# Side-chain changes in a minibinder against a Lachnospiraceae nucleotidyltransferase domain

The target is a nucleotidyltransferase domain-containing protein from Lachnospiraceae.

Target sequence: MLTTVDSFVSHNEDNLWDFEVVSDVKYENVNRVHPLKQRDVALLIQDVKNDPHITGIIVFGSAVRFDCHSMSDLDVLIVRDDQQIRIDASLSNIQSELDLIFHSKLGERLKKEIQRTGVVVFRR

Starting binder sequence: PSLKEKARIKAERLLEGLKPRSAGMIRRQLEAALAGAGDDEKTIKPLVRDVEELAEMARRAQQ

Structure prediction before any mutation:
Amino acid sequence: MLTTVDSFVSHNEDNLWDFEVVSDVKYENVNRVHPLKQRDVALLIQDVKNDPHITGIIVFGSAVRFDCHSMSDLDVLIVRDDQQIRIDASLSNIQSELDLIFHSKLGERLKKEIQRTGVVVFRR
Amino acid sequence: PSLKEKARIKAERLLEGLKPRSAGMIRRQLEAALAGAGDDEKTIKPLVRDVEELAEMARRAQQ
Repeated sequence: MLTTVDSFVSHNEDNLWDFEVVSDVKYENVNRVHPLKQRDVALLIQDVKNDPHITGIIVFGSAVRFDCHSMSDLDVLIVRDDQQIRIDASLSNIQSELDLIFHSKLGERLKKEIQRTGVVVFRR
Repeated sequence: PSLKEKARIKAERLLEGLKPRSAGMIRRQLEAALAGAGDDEKTIKPLVRDVEELAEMARRAQQ
């Protein structure tokens, strides 16, 4: 069975940014996440990875572009294998404003944009 | 000089001593943010603060 995460492995030129890793965190494609957001993404992964129904986390938006700044939202696509549209973990230690979108609620226009520019930071 | 040009000048001082690739990436980030910004202090000052934070992170990574 192909997972939804596999459809978001970006191969286009907009996803060529290779940021310096400036935090001591480690996850898939950490070097594709803007330095100002690398730690917050690690905290998100830590907070949600114990939910077995979350099968992927994809970062998109400014956090994977050079125009990111400290006040940018952290835009995240959550891939689940069920129909839940929430996460149960406390996210209070994350400094950025999280903008969580679930795969089941994803419109076609945003789906294509995420397929174009999104960065997979966690998968099962 | 404009506020944006003053920001670039301050950023270059903050980038001193960094590896060329790190300095280049931070400079590029600043230019992308300035392109979308108005030339006013409330908009520009946080962008320079971001450069300061990025430069500090890069210095720690070089140690």

All structures and effects on binding described here are computed predictions, not measurements.

## Helix 3 and the target loops around Leu36 and Ser70

The first variant carries Pro46Met, in helix 3 of the binder, where the proline makes no steady contact with the target. Introducing Pro46Met is predicted to raise binding, and the change is kept. The methionine packs against target His69 and Met71. Its longer side chain probably reaches a surface that proline cannot, and removing a proline may also steady the helix.

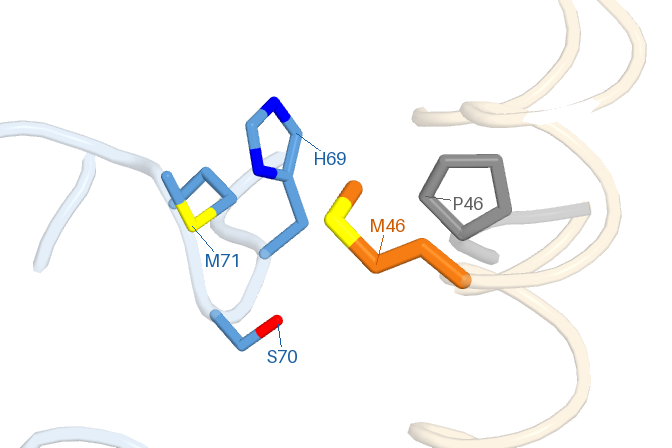
Pro46Met beside target His69, Ser70 and Met71, with the old side chain in gray, the new one in orange and target residues in blue. Each close-up shows one of several predicted models, with close polar atoms joined by dashes; the text goes by what most predictions agree on, which may be fewer bonds.

Leu54Phe changes a helix 3 leucine that rests on target His34, Pro35 and Leu36. Our model suggests that it greatly hinders recognition of the target, so Leu54 stays. The variant cannot be placed reliably on the target, leaving no new contacts to inspect. Both residues are hydrophobic, so the ring's size or shape is the likely problem.

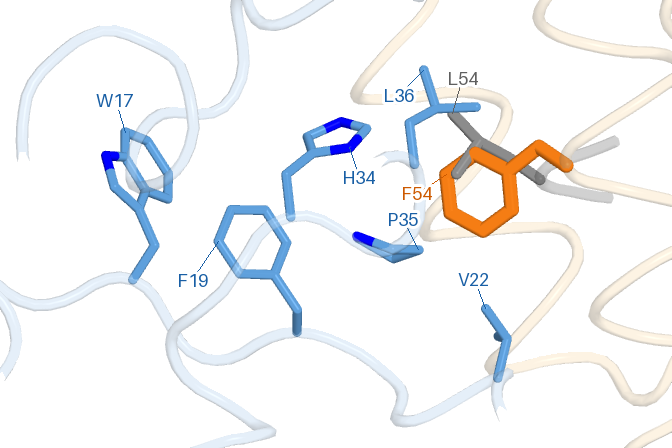
Leu54Phe among target residues including His34, Pro35 and Leu36.

## Helix 2 beside target Asp18

Ser22Arg replaces a serine in binder helix 2 that only grazes target Asp18 and Phe19. Against the target, this variant is predicted to perform on par with the best design so far, and it is not kept. The arginine packs on both residues and forms a salt bridge with Asp18. Such a pair may only repay the cost of shedding water and immobilizing a long side chain.

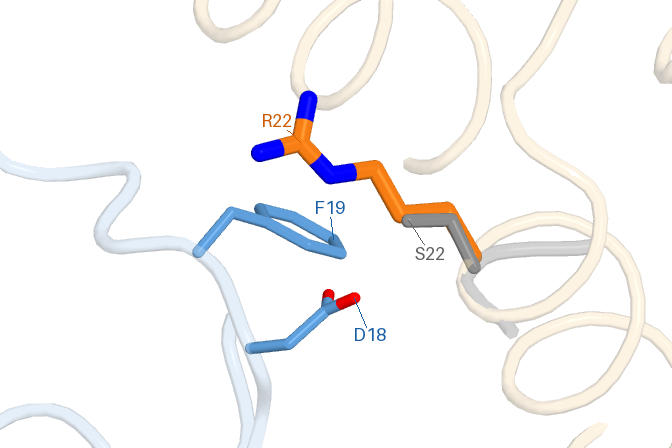
Ser22Arg with target Asp18 and Phe19.

Next door, Arg21Asp reverses the charge of a binder arginine that lies against target Asp18 and makes a salt bridge with it. Introducing Arg21Asp is expected to leave binding about the same, and Arg21 remains. The aspartate has no lasting target contact. Together with Ser22Arg, this suggests that charge pairing with Asp18 contributes little.

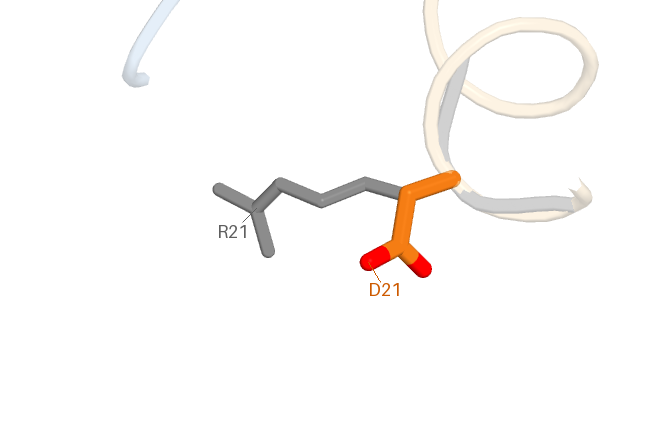
Arg21Asp, with the old binder laid onto the new pose and no target residue near enough to draw.

## The target loop from Phe66 to Met71

Ala33Asn lengthens a helix 2 side chain that just brushes target Asp67. Our model suggests that it greatly enhances recognition, and it joins Pro46Met in the best design so far. The asparagine packs against target Asp67 and His69 and hydrogen-bonds to the backbone of Cys68. Loops often leave backbone groups free to pair, and the amide appears to have the reach to use one.

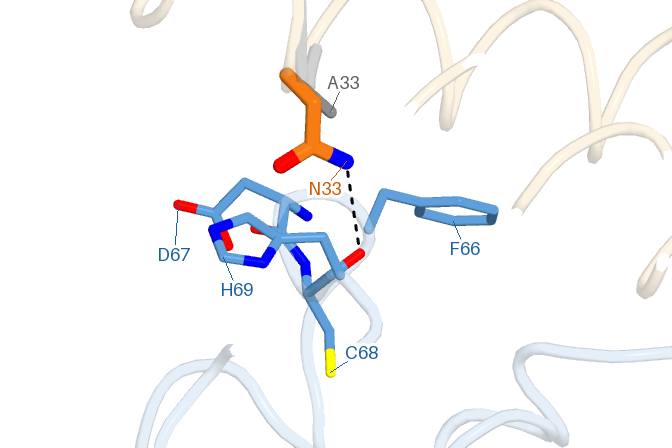
Ala33Asn with target Phe66, Asp67, Cys68 and His69.

Asp50Lys alters a helix 3 aspartate that contacts target Leu36 and Ser70, hydrogen-bonding to both the backbone and the side chain of that serine. The variant is predicted to perform far worse than the best design so far and is set aside. No dependable bound arrangement emerges. Lysine is longer, positive and unable to accept hydrogen bonds, so it probably cannot reproduce the pairing with Ser70.

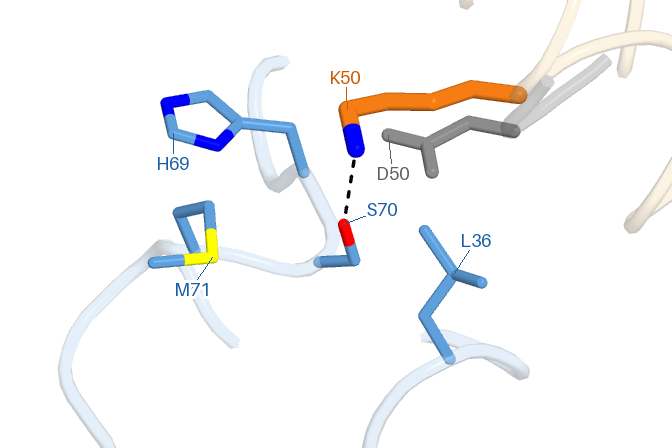
Asp50Lys with target Leu36, His69, Ser70 and Met71.

Asp50Ile swaps the same Ser70-bonded aspartate for a branched hydrophobic residue. Introducing it is predicted to lower binding sharply, so Asp50 is retained. Again the binder's placement is uncertain. Since a neutral replacement also fails, losing the carboxylate's hydrogen bonds is a likelier common cause than gaining a positive charge.

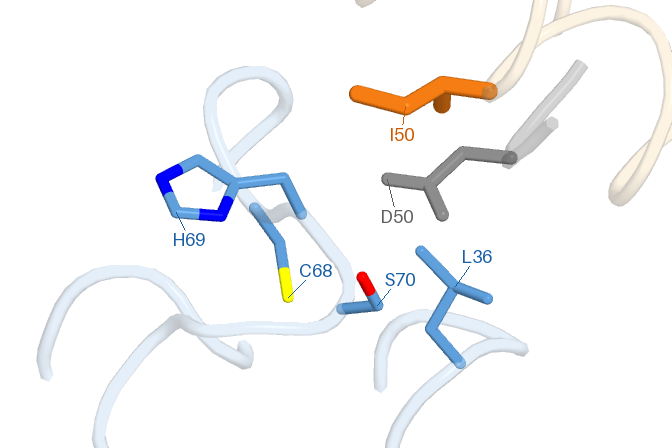
Asp50Ile with target Leu36, Cys68, His69 and Ser70.

Asn33Ser shortens the binder residue that touches target Asp67 and His69 and bonds to the Cys68 backbone. Our model suggests that this severely hinders recognition, and Asn33 stays. Serine only skims target Phe66, Asp67 and Cys68. Farther away, binder Ser22 loses a hydrogen bond to target Asp18, and binder Met57 loses contact with target Phe19 and Val21. Polarity alone seems insufficient: serine, like alanine, is probably too short to hold the loop.

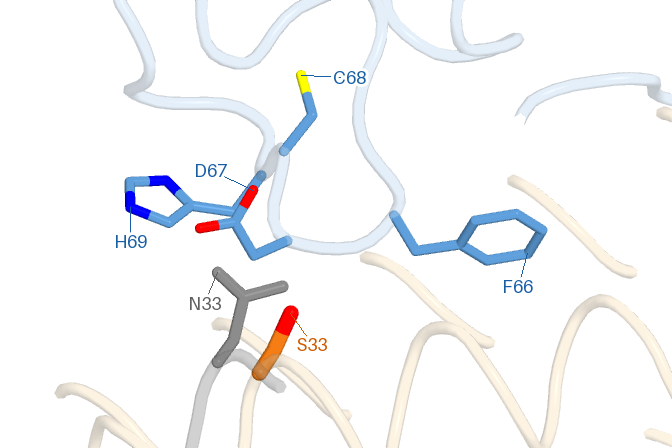
Asn33Ser with target Phe66, Asp67, Cys68 and His69.

One helical turn away, Gln29Ser replaces a binder glutamine that lies against target Trp17, His34 and Phe66 and also bonds to the Cys68 backbone. Against the target, this variant is predicted to perform far better than the best design so far, and the change is carried forward. Serine hydrogen-bonds to His34 and the Phe66 backbone while still packing on Phe66, and binder Met25 gains contact with target Leu16. The smaller side chain may let helix 2 settle more snugly while satisfying nearby polar groups.

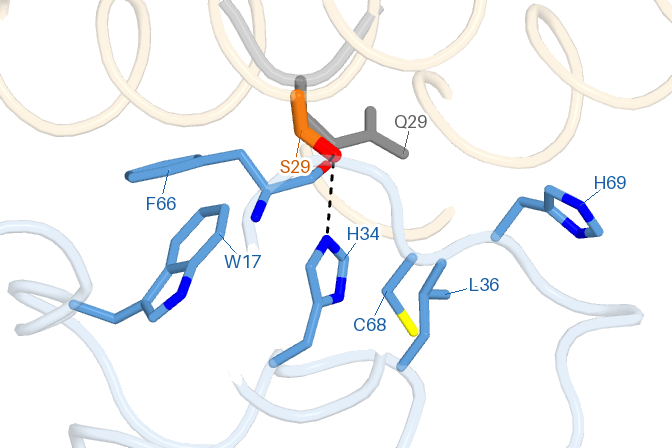
Gln29Ser among target residues including Trp17, His34, Phe66 and Cys68.

Met46Leu exchanges the binder methionine that rests on target His69 and Met71 for a shorter, branched residue. Introducing it is expected to leave binding essentially intact, and Met46 remains. Leucine keeps only the Met71 contact, which suggests that packing on His69 is dispensable at this position.

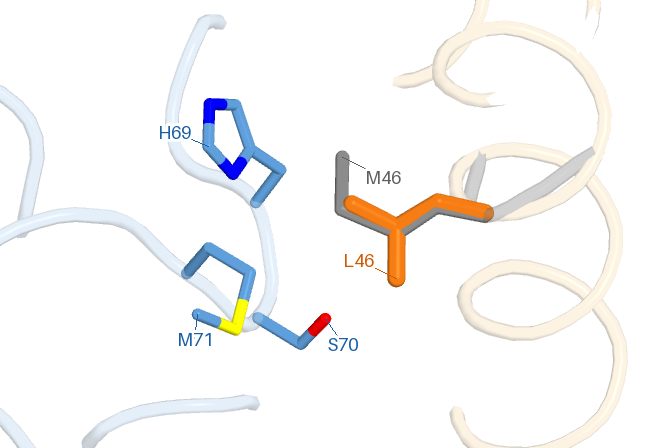
Met46Leu with target His69, Ser70 and Met71.

## Helix 2 against target Trp17 and Phe66

Arg28Glu reverses the charge of a binder residue that leans on target Phe66. Our model suggests that it has little effect on recognition, and it is not adopted. Glutamate touches Phe66 too, so the contact probably depends on the side chain's carbon atoms more than its charged tip.

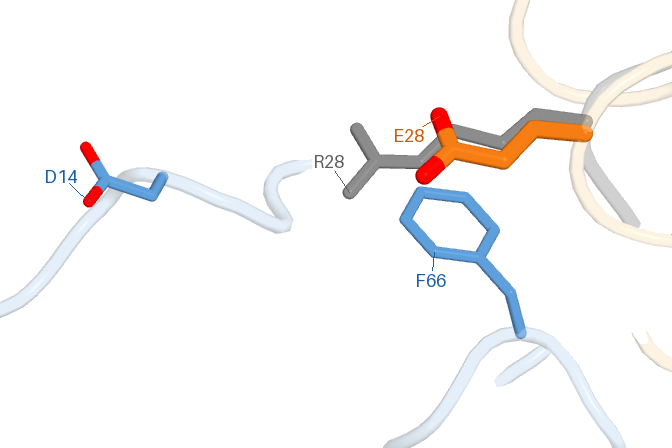
Arg28Glu with target Asp14 and Phe66.

Ser29Tyr puts an aromatic ring in place of the binder serine that bonds to target His34 and the Phe66 backbone. The variant is predicted to fare far worse than the best design so far, so Ser29 stays. Tyrosine contacts target Trp17, His34 and Phe66 and bonds to the Cys68 backbone, much as glutamine does. Binder Ser22 loses its hydrogen bonds to target Asp18, binder Met25 trades target Leu16 for Asp18, and binder Arg21 gains a salt bridge with Asp18. The added bulk seems to shift how the helix sits.

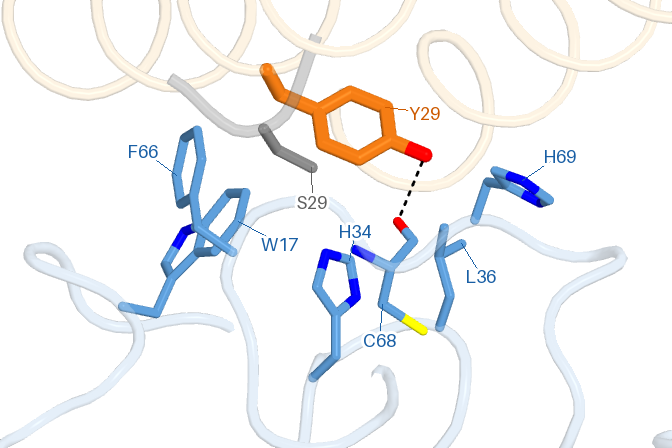
Ser29Tyr among target residues including Trp17, His34, Phe66 and Cys68.

Met25Leu changes the binder methionine nestled against target Leu16, Trp17 and Phe66. Introducing it is predicted to leave binding roughly unchanged, and Met25 is retained. Leucine meets Trp17 and Phe66 but not Leu16, so hydrophobic cover for the aromatic residues appears to be enough.

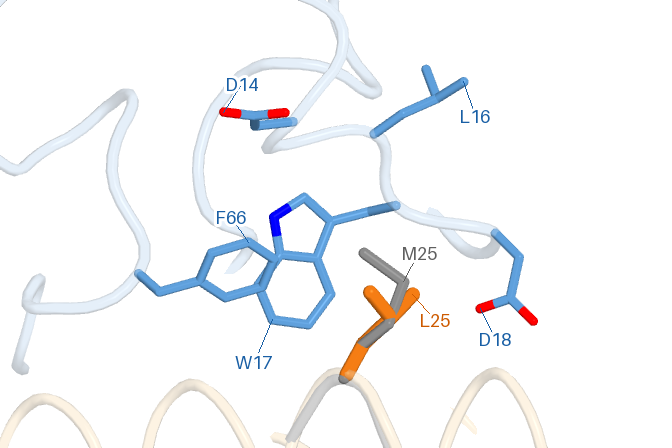
Met25Leu among target residues including Leu16, Trp17 and Phe66.

Arg28Trp replaces the binder arginine on target Phe66 with a large aromatic residue. Our model suggests that recognition is largely unaffected, and Arg28 stays. Tryptophan also packs on Phe66 and finds no additional partner, which may be why its extra surface brings no gain.

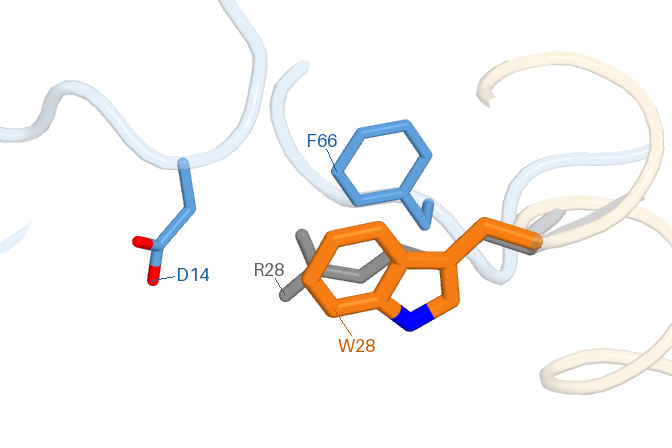
Arg28Trp with target Asp14 and Phe66.

Ser29Phe replaces the binder serine bonded to target His34 and Phe66 with a ring that has no hydroxyl. Against the target, the variant is predicted to perform far worse than the best design so far, and it is dropped. Phenylalanine touches target Trp17, His34, Leu36 and His69 but loses the serine's hydrogen bonds. Binder Arg21, Ser22 and Met25 change contacts just as with tyrosine, pointing to bulk as the shared problem. Touching more residues need not mean fitting better.

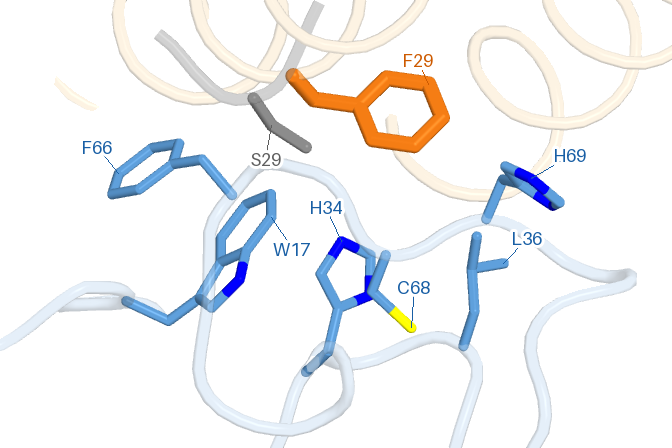
Ser29Phe among target residues including Trp17, His34, Leu36 and His69.

## The target patch from His34 to Leu36

Leu54Asp places a charge where the binder leucine meets target His34, Pro35 and Leu36. Introducing it is predicted to lower binding greatly, so Leu54 is kept. The complex is too uncertain to show new contacts, but burying a carboxylate against this largely nonpolar patch is probably costly. With Leu54Phe, this suggests that the site needs both hydrophobicity and a suitable shape.

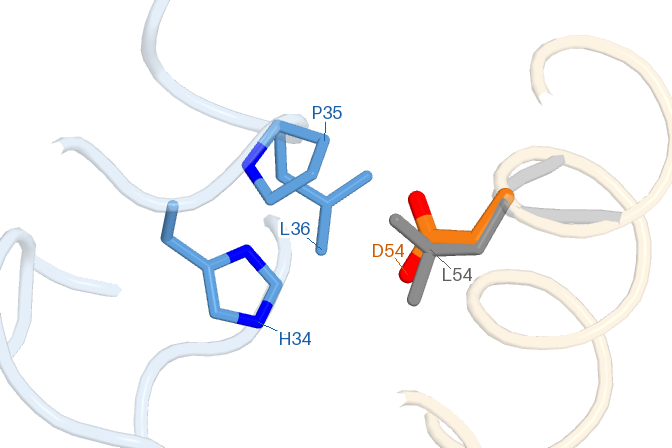
Leu54Asp laid onto the earlier design's pose, with target His34, Pro35 and Leu36.

## The whole interface

The best design overall carries Gln29Ser/Ala33Asn/Pro46Met and is predicted to bind far better than the starting design.

Final binder sequence: PSLKEKARIKAERLLEGLKPRSAGMIRRSLEANLAGAGDDEKTIKMLVRDVEELAEMARRAQQ

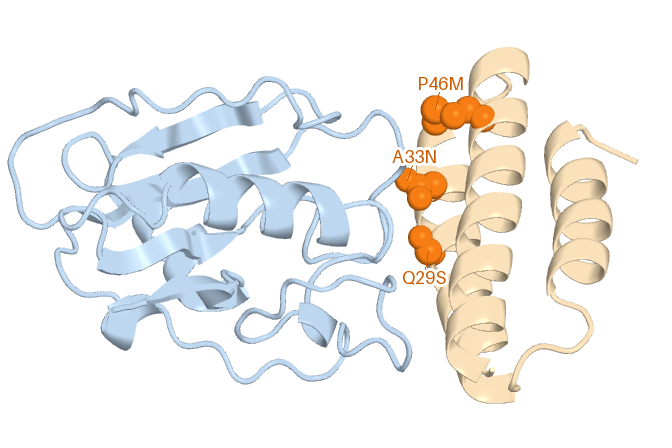
The final complex, with the target in pale blue, the binder in pale orange and the side chains that differ from the start as orange spheres.

The predictions favor a binder that meets the target's Phe66 to Met71 loop with polar side chains of well-matched length. These are a small serine at binder position 29 for the Phe66 backbone and nearby target His34, an asparagine at 33 for the Cys68 backbone, and an aspartate at 50 for Ser70. Around them, the predictions favor leucine at binder position 54 against target His34, Pro35 and Leu36, and methionine or leucine at 46 against target Met71. Either of those also serves at binder position 25, against target Trp17 and Phe66.

Binder positions 21, 22 and 28 tolerate the changes tried, and salt bridges to target Asp18 bring little predicted benefit. The changes to avoid in the binder are bulky residues at 29, shorter ones at 33, loss of the carboxylate at 50, and an aromatic ring or a negative charge at 54.